Designing a nanobody against an ArnR1-like winged helix-turn-helix protein

The target is an ArnR1-like winged helix-turn-helix domain-containing protein, possibly represented here by just one domain.

Target sequence: MENGIERKILEEMCERLVASKSEILGFLVKEDEIPTPVIDSVTKTLVQRGLLTKIYSSAPTFAITQKGMKEASIR

Starting nanobody: QVKLQQSGGGLVQPGGSLRLSCAASESISSFLAVGWYRQAPGNQRELVATITYDGNIYYADSVKGRFTISRDNAKNTVYLQMNNLEPGDTAVYYCNLFRVPSANYAYHYWGQGTQVTVSS

Predicted starting complex, target first:
Amino acid sequence: MENGIERKILEEMCERLVASKSEILGFLVKEDEIPTPVIDSVTKTLVQRGLLTKIYSSAPTFAITQKGMKEASIR
Amino acid sequence: QVKLQQSGGGLVQPGGSLRLSCAASESISSFLAVGWYRQAPGNQRELVATITYDGNIYYADSVKGRFTISRDNAKNTVYLQMNNLEPGDTAVYYCNLFRVPSANYAYHYWGQGTQVTVSS
């Protein structure tokens, strides 16, 4: 089941292609104090579904997959 | 509006145990996170433990191995079992439910708070 945070992340990642966890926090709604464990759960869920993939880095970093781009791009 | 009723807490000696409960007026299974924060006088409120919507569990480093969060969705209640309590655990504990009703904003719901005091 997709929540609004998952959809927002996928849509932004279509433009960005690659983003760290801290960059993902930065483009979500500023007025919302989203608990860090929620972001961790959302990114984990998107990776498990094959919509994002983790890339090796000194910080947690994600790339959108072709499946993720298709899921986010609905015409 | 979601109403949260906390229970438990009180005064305990170091090494003791307490169990906190927080009953919600609505289903807690619809929230993205359910959990506990605490605030000692003069300090910022800190996240202690949370269960996220995917079932993942987070603990602050200061409480790992001593505290256990759980929930009973049928009773709309979240619990915090606190073992081997230390004076540094003295604080007001708040249950918290976190929800995103729309992509444009998020909302925290807070319980009334319960005092936990660990006497040395």
């Amino acid at each position: 089941m997709e929540n609004g945070i998952e959809r927002k992340i996928l849509e932004e990642m279509c433009e960005r292609l690659v983003a760290s966890k801290s960059e993902i926090l930065g483009f979500l709604v500023k007025e919302d104090e989203i608990p860090t464990p929620v972001i961790d759960s959302v990114t984990k869920t998107l990776v498990q579904r094959g919509l994002l993939t983790k890339i090796y880095s000194s910080a947690p970093t994600f790339a959108i997959t072709q499946k993720g781009m298709k899921e986010a791009s609905i015409r | 509006q979601v109403k949260l009723q906390q229970s438990g807490g009180g005064l305990v000696q170091p090494g003791g145990s307490l169990r906190l409960s927080c009953a919600a007026s609505e289903s807690i299974s619809s929230f993205l996170a359910v959990g506990w924060y605490r605030q000692a006088p003069g300090n910022q409120r800190e996240l202690v433990a949370t269960i996220t919507y995917d079932g993942n569990i987070y603990y602050a480093d200061s409480v790992k191995g001593r505290f256990t969060i759980s929930r009973d969705n049928a009773k709309n209640t979240v619990y915090l079992q606190m073992n081997n309590l230390e004076p540094g655990d003295t604080a007001v504990y708040y249950c918290n439910l976190f929800r995103v009703p729309s992509a444009n904003y998020a909302y925290h719901y807070w319980g009334q708070g319960t005092q936990v005091t660990v006497s040395s």

The site combines helical residues, including I5, E33, P37, V38, S41, V42 and K44, with loop residues such as M1, N3, K30, I34 and P35. Numbering runs sequentially along each chain rather than following an antibody scheme. All structures and mutation effects come from computational prediction, not measurement.

The nanobody starts with CDR1 L32 against target N3 and V38, CDR2 around target P37 to V42, and CDR3 against target I5, E33 to P35 and V38. Mutations always refer to the nanobody, and each variant is built on the baseline, the best design so far.

The Y53->S/N56->Y/V100->I variant is predicted to be a much weaker binder than the starting design. The model cannot place it reliably. Serine removes the CDR2 ring that lay on target S41 and V42, a possible cost, though the two enlarged side chains could also interfere.

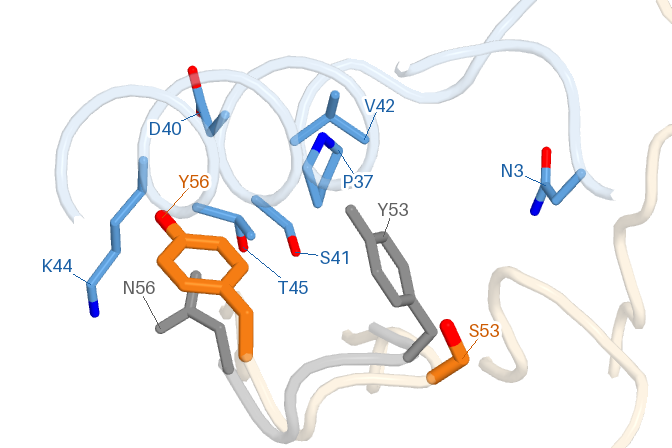
Y53->S and N56->Y near target S41, V42 and K44, with old side chains gray, new ones orange and target residues blue. Only one of the repeated predictions is pictured each time, with dashes for its possible hydrogen bonds; the text counts only contacts that most of the models share.

Comparing N56->T/F98->R/V100->L/A103->V with the baseline, predicted binding strongly favors the baseline. No dependable pose emerges. In CDR3, F98 rested on target I34, P35 and V38, a nonpolar patch that probably suits charged arginine poorly.

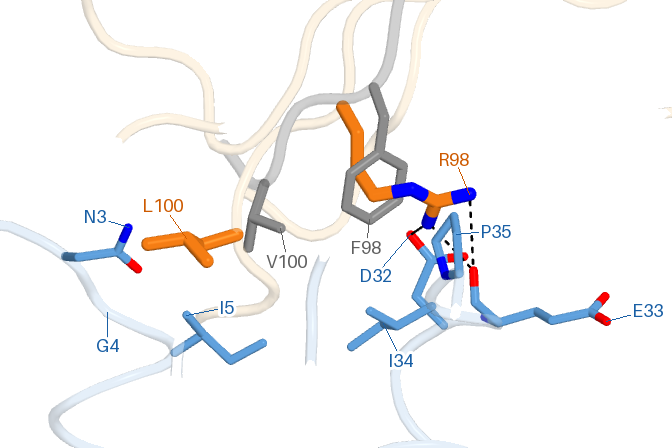
F98->R and V100->L near target I5, I34 and P35.

If A33->G/Y53->I/Y105->E is made, binding is likely to be far poorer. The complex is too uncertain to interpret. Nanobody A33 and Y105 only grazed the target, so losing the Y53 ring is a suspect, as is added CDR1 flexibility from glycine.

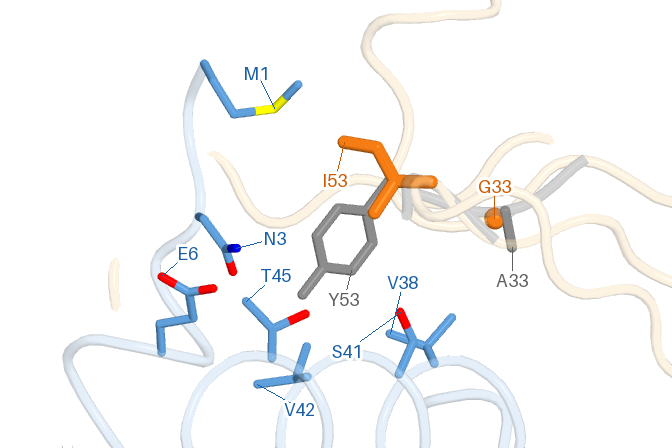
Y53->I and A33->G near target V38, S41 and V42.

Under Y53->F/Y105->Q/A106->P/Y107->E, predicted affinity moves upward. F53 still covers target S41 and V42 and adds M1, a nonpolar neighbor suited to a ring without a hydroxyl. In CDR3, positions 105 and 106 previously just brushed target D32. Now Q105 hydrogen-bonds to target K30, while P106 lies against V29, K30 and E33 and may stiffen the loop. Position 107 still makes no lasting contact. The credit cannot be divided, and all four mutations enter the baseline.

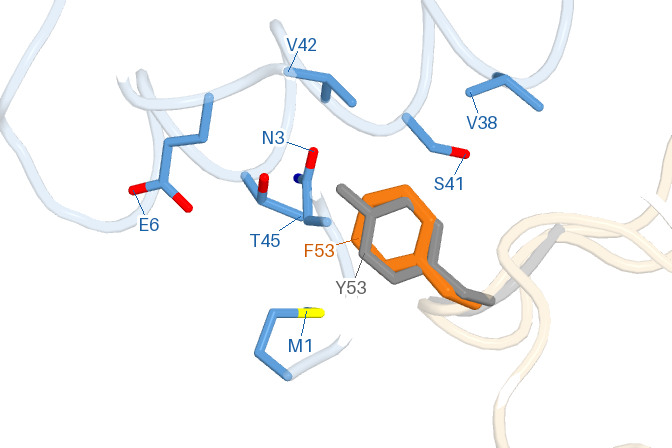
Y53->F beside target M1, S41 and V42.

The N56->T/I57->L/Q105->E variant is a stronger predicted binder than this baseline. In CDR2, T56 hydrogen-bonds to target K44, whereas asparagine only skimmed S41, and unchanged D54 gains a salt bridge to the same lysine. E105 turns the hydrogen bond with target K30 into a salt bridge. Position 57 stays off the interface. Charge pairing plausibly explains the gain, and all three mutations are carried forward.

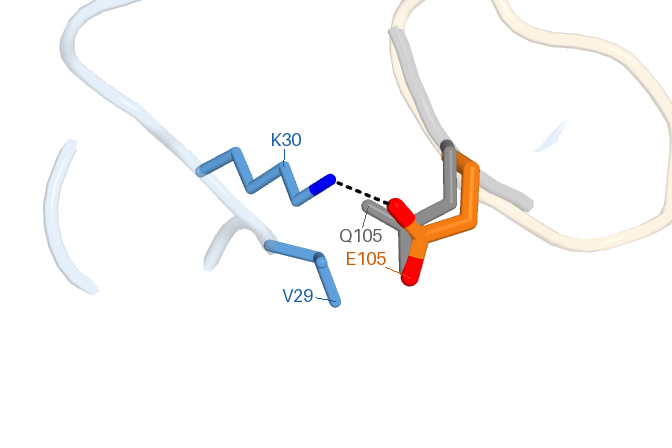
Q105->E beside target V29 and K30.

Between L32->F/T52->V/F53->I/Y58->N and the baseline, the baseline has a large predicted advantage. The variant finds no convincing pose. Valine resembles T52 in shape but cannot make its hydrogen bond to target S41, and the rings that met target V42 and P37 are both gone.

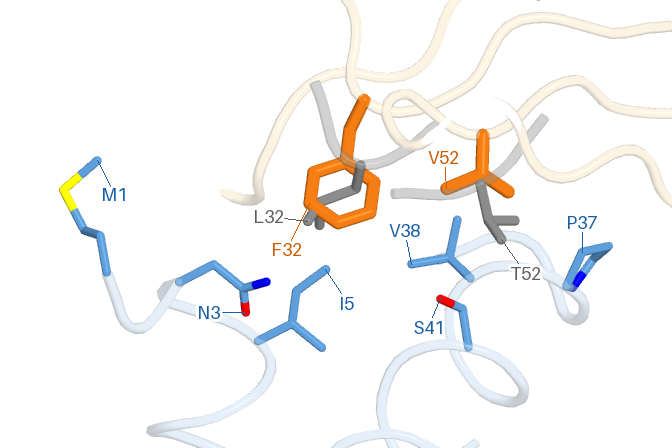
L32->F and T52->V near target N3, V38 and S41.

With L32->V/A33->Y/T56->S/Y58->M, binding is expected to be much poorer. Its placement is unresolved. Valine may fall short of target N3 and V38, which L32 reached, while tyrosine may crowd the spot beside V38 that held alanine.

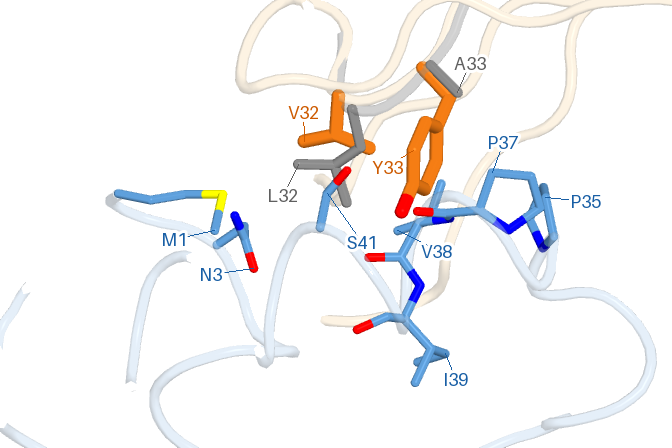
L32->V and A33->Y, overlaid on the baseline pose, near target N3 and V38.

Under F53->Y/D54->N/T56->A, computed affinity falls. Y53 gains a hydrogen bond to target E6 but no longer packs against M1 or S41. N54 hydrogen-bonds to target S41 and T45, yet being neutral, it gives up the K44 salt bridge. A56 cannot hydrogen-bond to that lysine, and nanobody T52 slips off target V38. The new hydrogen bonds apparently do not repay these losses.

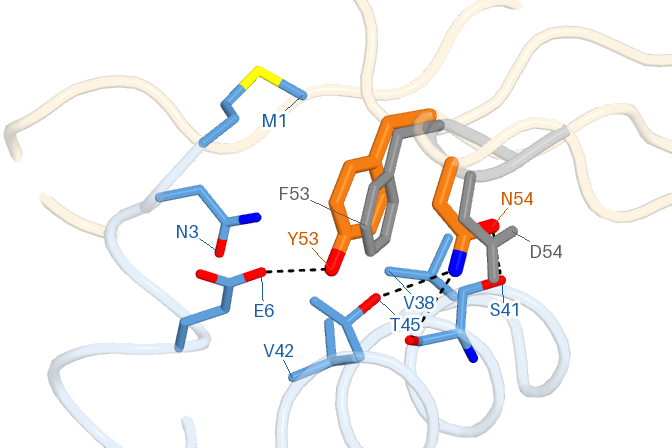
F53->Y and D54->N near target E6, S41 and T45.

The L32->E/A33->I/Y58->R/P106->Q variant is modelled as a far weaker binder. It has no trustworthy pose. Charges replace side chains that packed on target V38 and P37, and CDR3 loses the proline that fitted against V29, K30 and E33. Any of these could contribute.

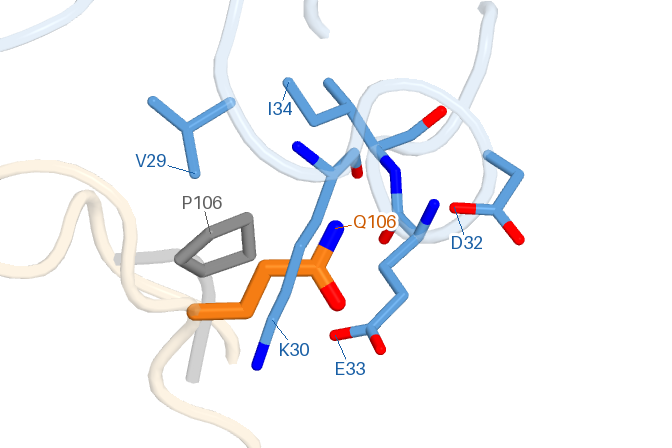
P106->Q, overlaid on the baseline pose, near target V29, K30 and E33.

Setting A33->K/T52->S/D54->E against the baseline, predicted binding again heavily favors the baseline. The model settles on no clear arrangement. Serine keeps a hydroxyl and glutamate a negative charge, but their altered shapes may fit target S41 and K44 poorly. Alternatively, lysine beside nonpolar target V38 may be responsible.

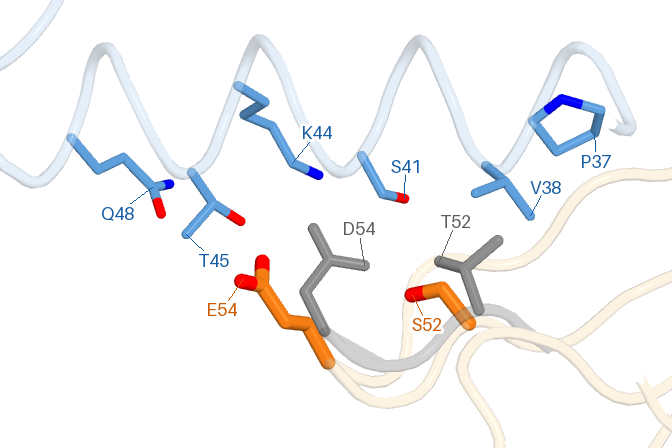
D54->E and T52->S, overlaid on the baseline pose, near target S41 and K44.

If F53->Y/V100->T/E105->P is made, binding is likely to be poorer. Y53 keeps target S41 and V42 but loses M1, and T100 touches target I5 as valine did. P105 abandons the K30 salt bridge, while neighboring P106 loses target K30 and E33. This suggests that the glutamate helps hold the loop in place.

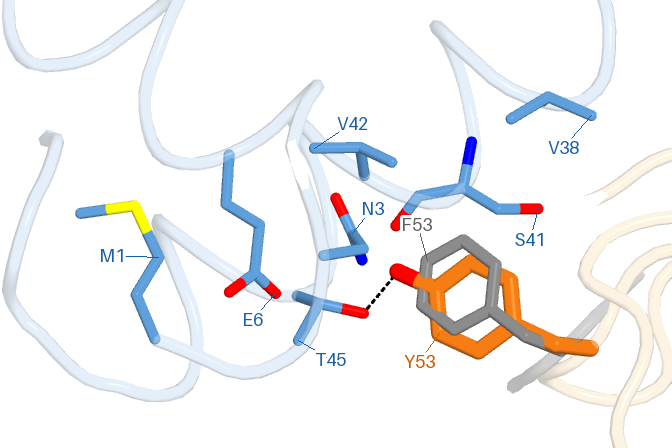
F53->Y beside target M1, S41 and V42.

Under F53->D/F98->Y/V100->L/P106->A, predicted affinity drops sharply. No reliable complex is obtained. Aspartate puts a charge where a ring met target M1 and V42, and tyrosine brings a hydroxyl to the patch around I34. Both are plausible liabilities on nonpolar surfaces.

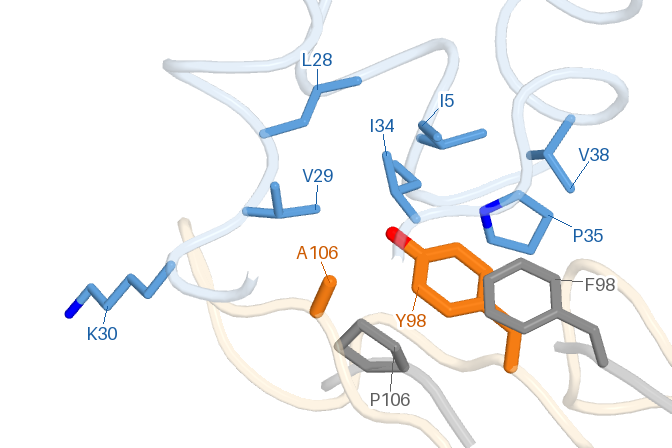
F98->Y and P106->A near target V29, I34 and V38.

The V100->I/N104->G/E105->R/P106->A variant is a weaker predicted binder than the baseline. I100 preserves contact with target I5, but G104 loses asparagine's faint contacts. R105 has no steady partner, as expected for a positive charge replacing the partner of target K30. A106 merely brushes target E31 and D32. Extra packing between nanobody H108 and target E33 evidently does not compensate.

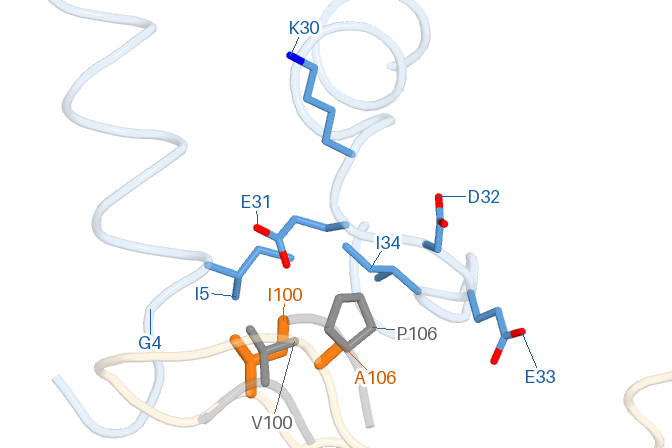
V100->I and P106->A near target I5, K30 and E33.

For T50->S/D54->L/T56->A/Y58->Q versus the baseline, the predicted advantage lies firmly with the baseline. L54 touches target S41 and K44 but cannot form polar bonds with them, and A56 also releases K44. Q58 still meets target P37, but S50 and framework L47 lose it. Nanobody V100 gains packing and a backbone hydrogen bond with target G4, seemingly too little to offset the loosened CDR2.

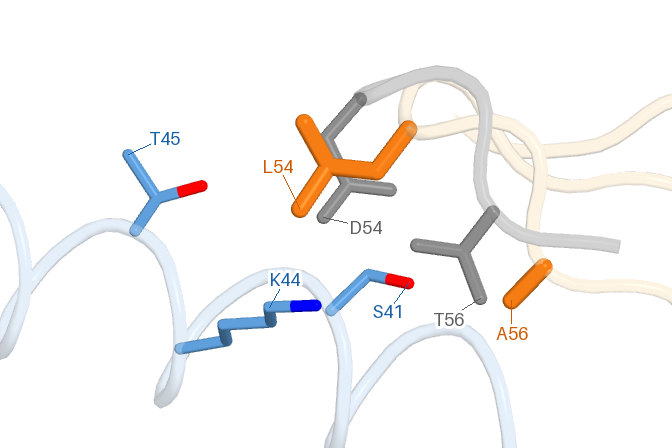
D54->L and T56->A near target S41 and K44.

With D54->N/Y58->K/E105->P/P106->A, binding is expected to be far poorer. The pose is uncertain, but the mutations remove both acidic partners of target K44 and K30, along with the ring that lay on P37.

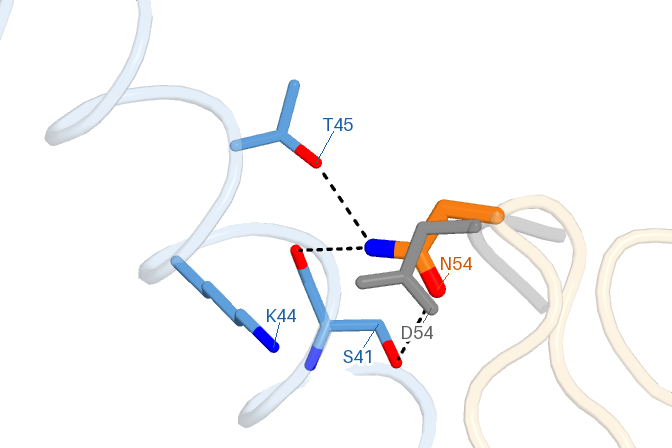
D54->N near target S41, K44 and T45.

Under D54->N/N104->G/E105->P, modelled affinity moves steeply downward. N54 keeps the hydrogen bond to target S41, but both salt bridges disappear, and neither G104 nor P105 holds a contact. Unchanged nanobody residues also let go: T56 of target K44, P106 of K30 and T52 of V38. The charge pairs therefore appear to support the contacts around them.

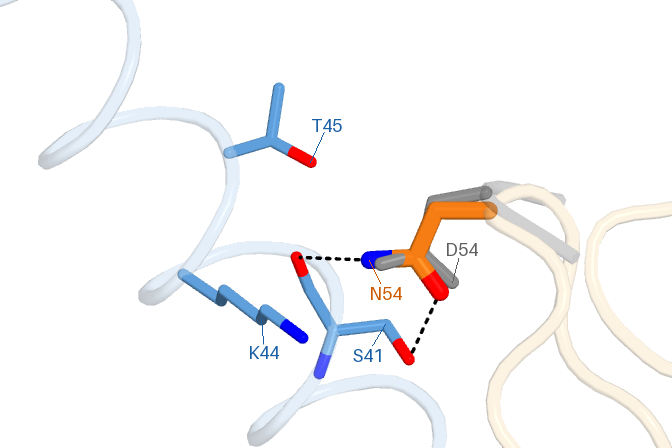
D54->N beside target S41 and K44.

The best design overall carries Y53->F/N56->T/I57->L/Y105->E/A106->P/Y107->E. It is predicted to bind far better than the starting nanobody, with moderate confidence in the modelled interface.

Final sequence: QVKLQQSGGGLVQPGGSLRLSCAASESISSFLAVGWYRQAPGNQRELVATITFDGTLYYADSVKGRFTISRDNAKNTVYLQMNNLEPGDTAVYYCNLFRVPSANEPEHYWGQGTQVTVSS

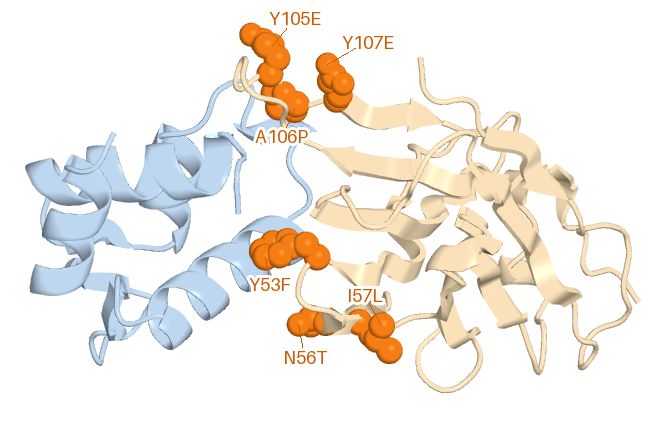
The final complex, with the target pale blue, the nanobody pale orange and side chains that differ from the start as orange spheres.

Because no mutation is tested alone, the preferences at individual positions remain inferences. The predictions favor a binder that covers the target's nonpolar surface and pairs with its lysines. Nanobody F98 supplies an aromatic ring for target I34, P35 and V38, and F53 does so for M1, S41 and V42. Nanobody L32 lies against target V38 and V100 against I5, while L47, T50 and Y58 surround target P37. Small polar side chains, T52 and D54, serve target S41. Acidic D54 and the T56 hydroxyl engage target K44, while acidic E105 pairs with K30, supported by packing from P106. Nanobody H108 hydrogen-bonds to the backbone of target E33.

The predictions disfavor variants that remove these rings, put charges on the nonpolar patches, enlarge nanobody A33, or neutralize or reverse the acidic partners of target K30 and K44.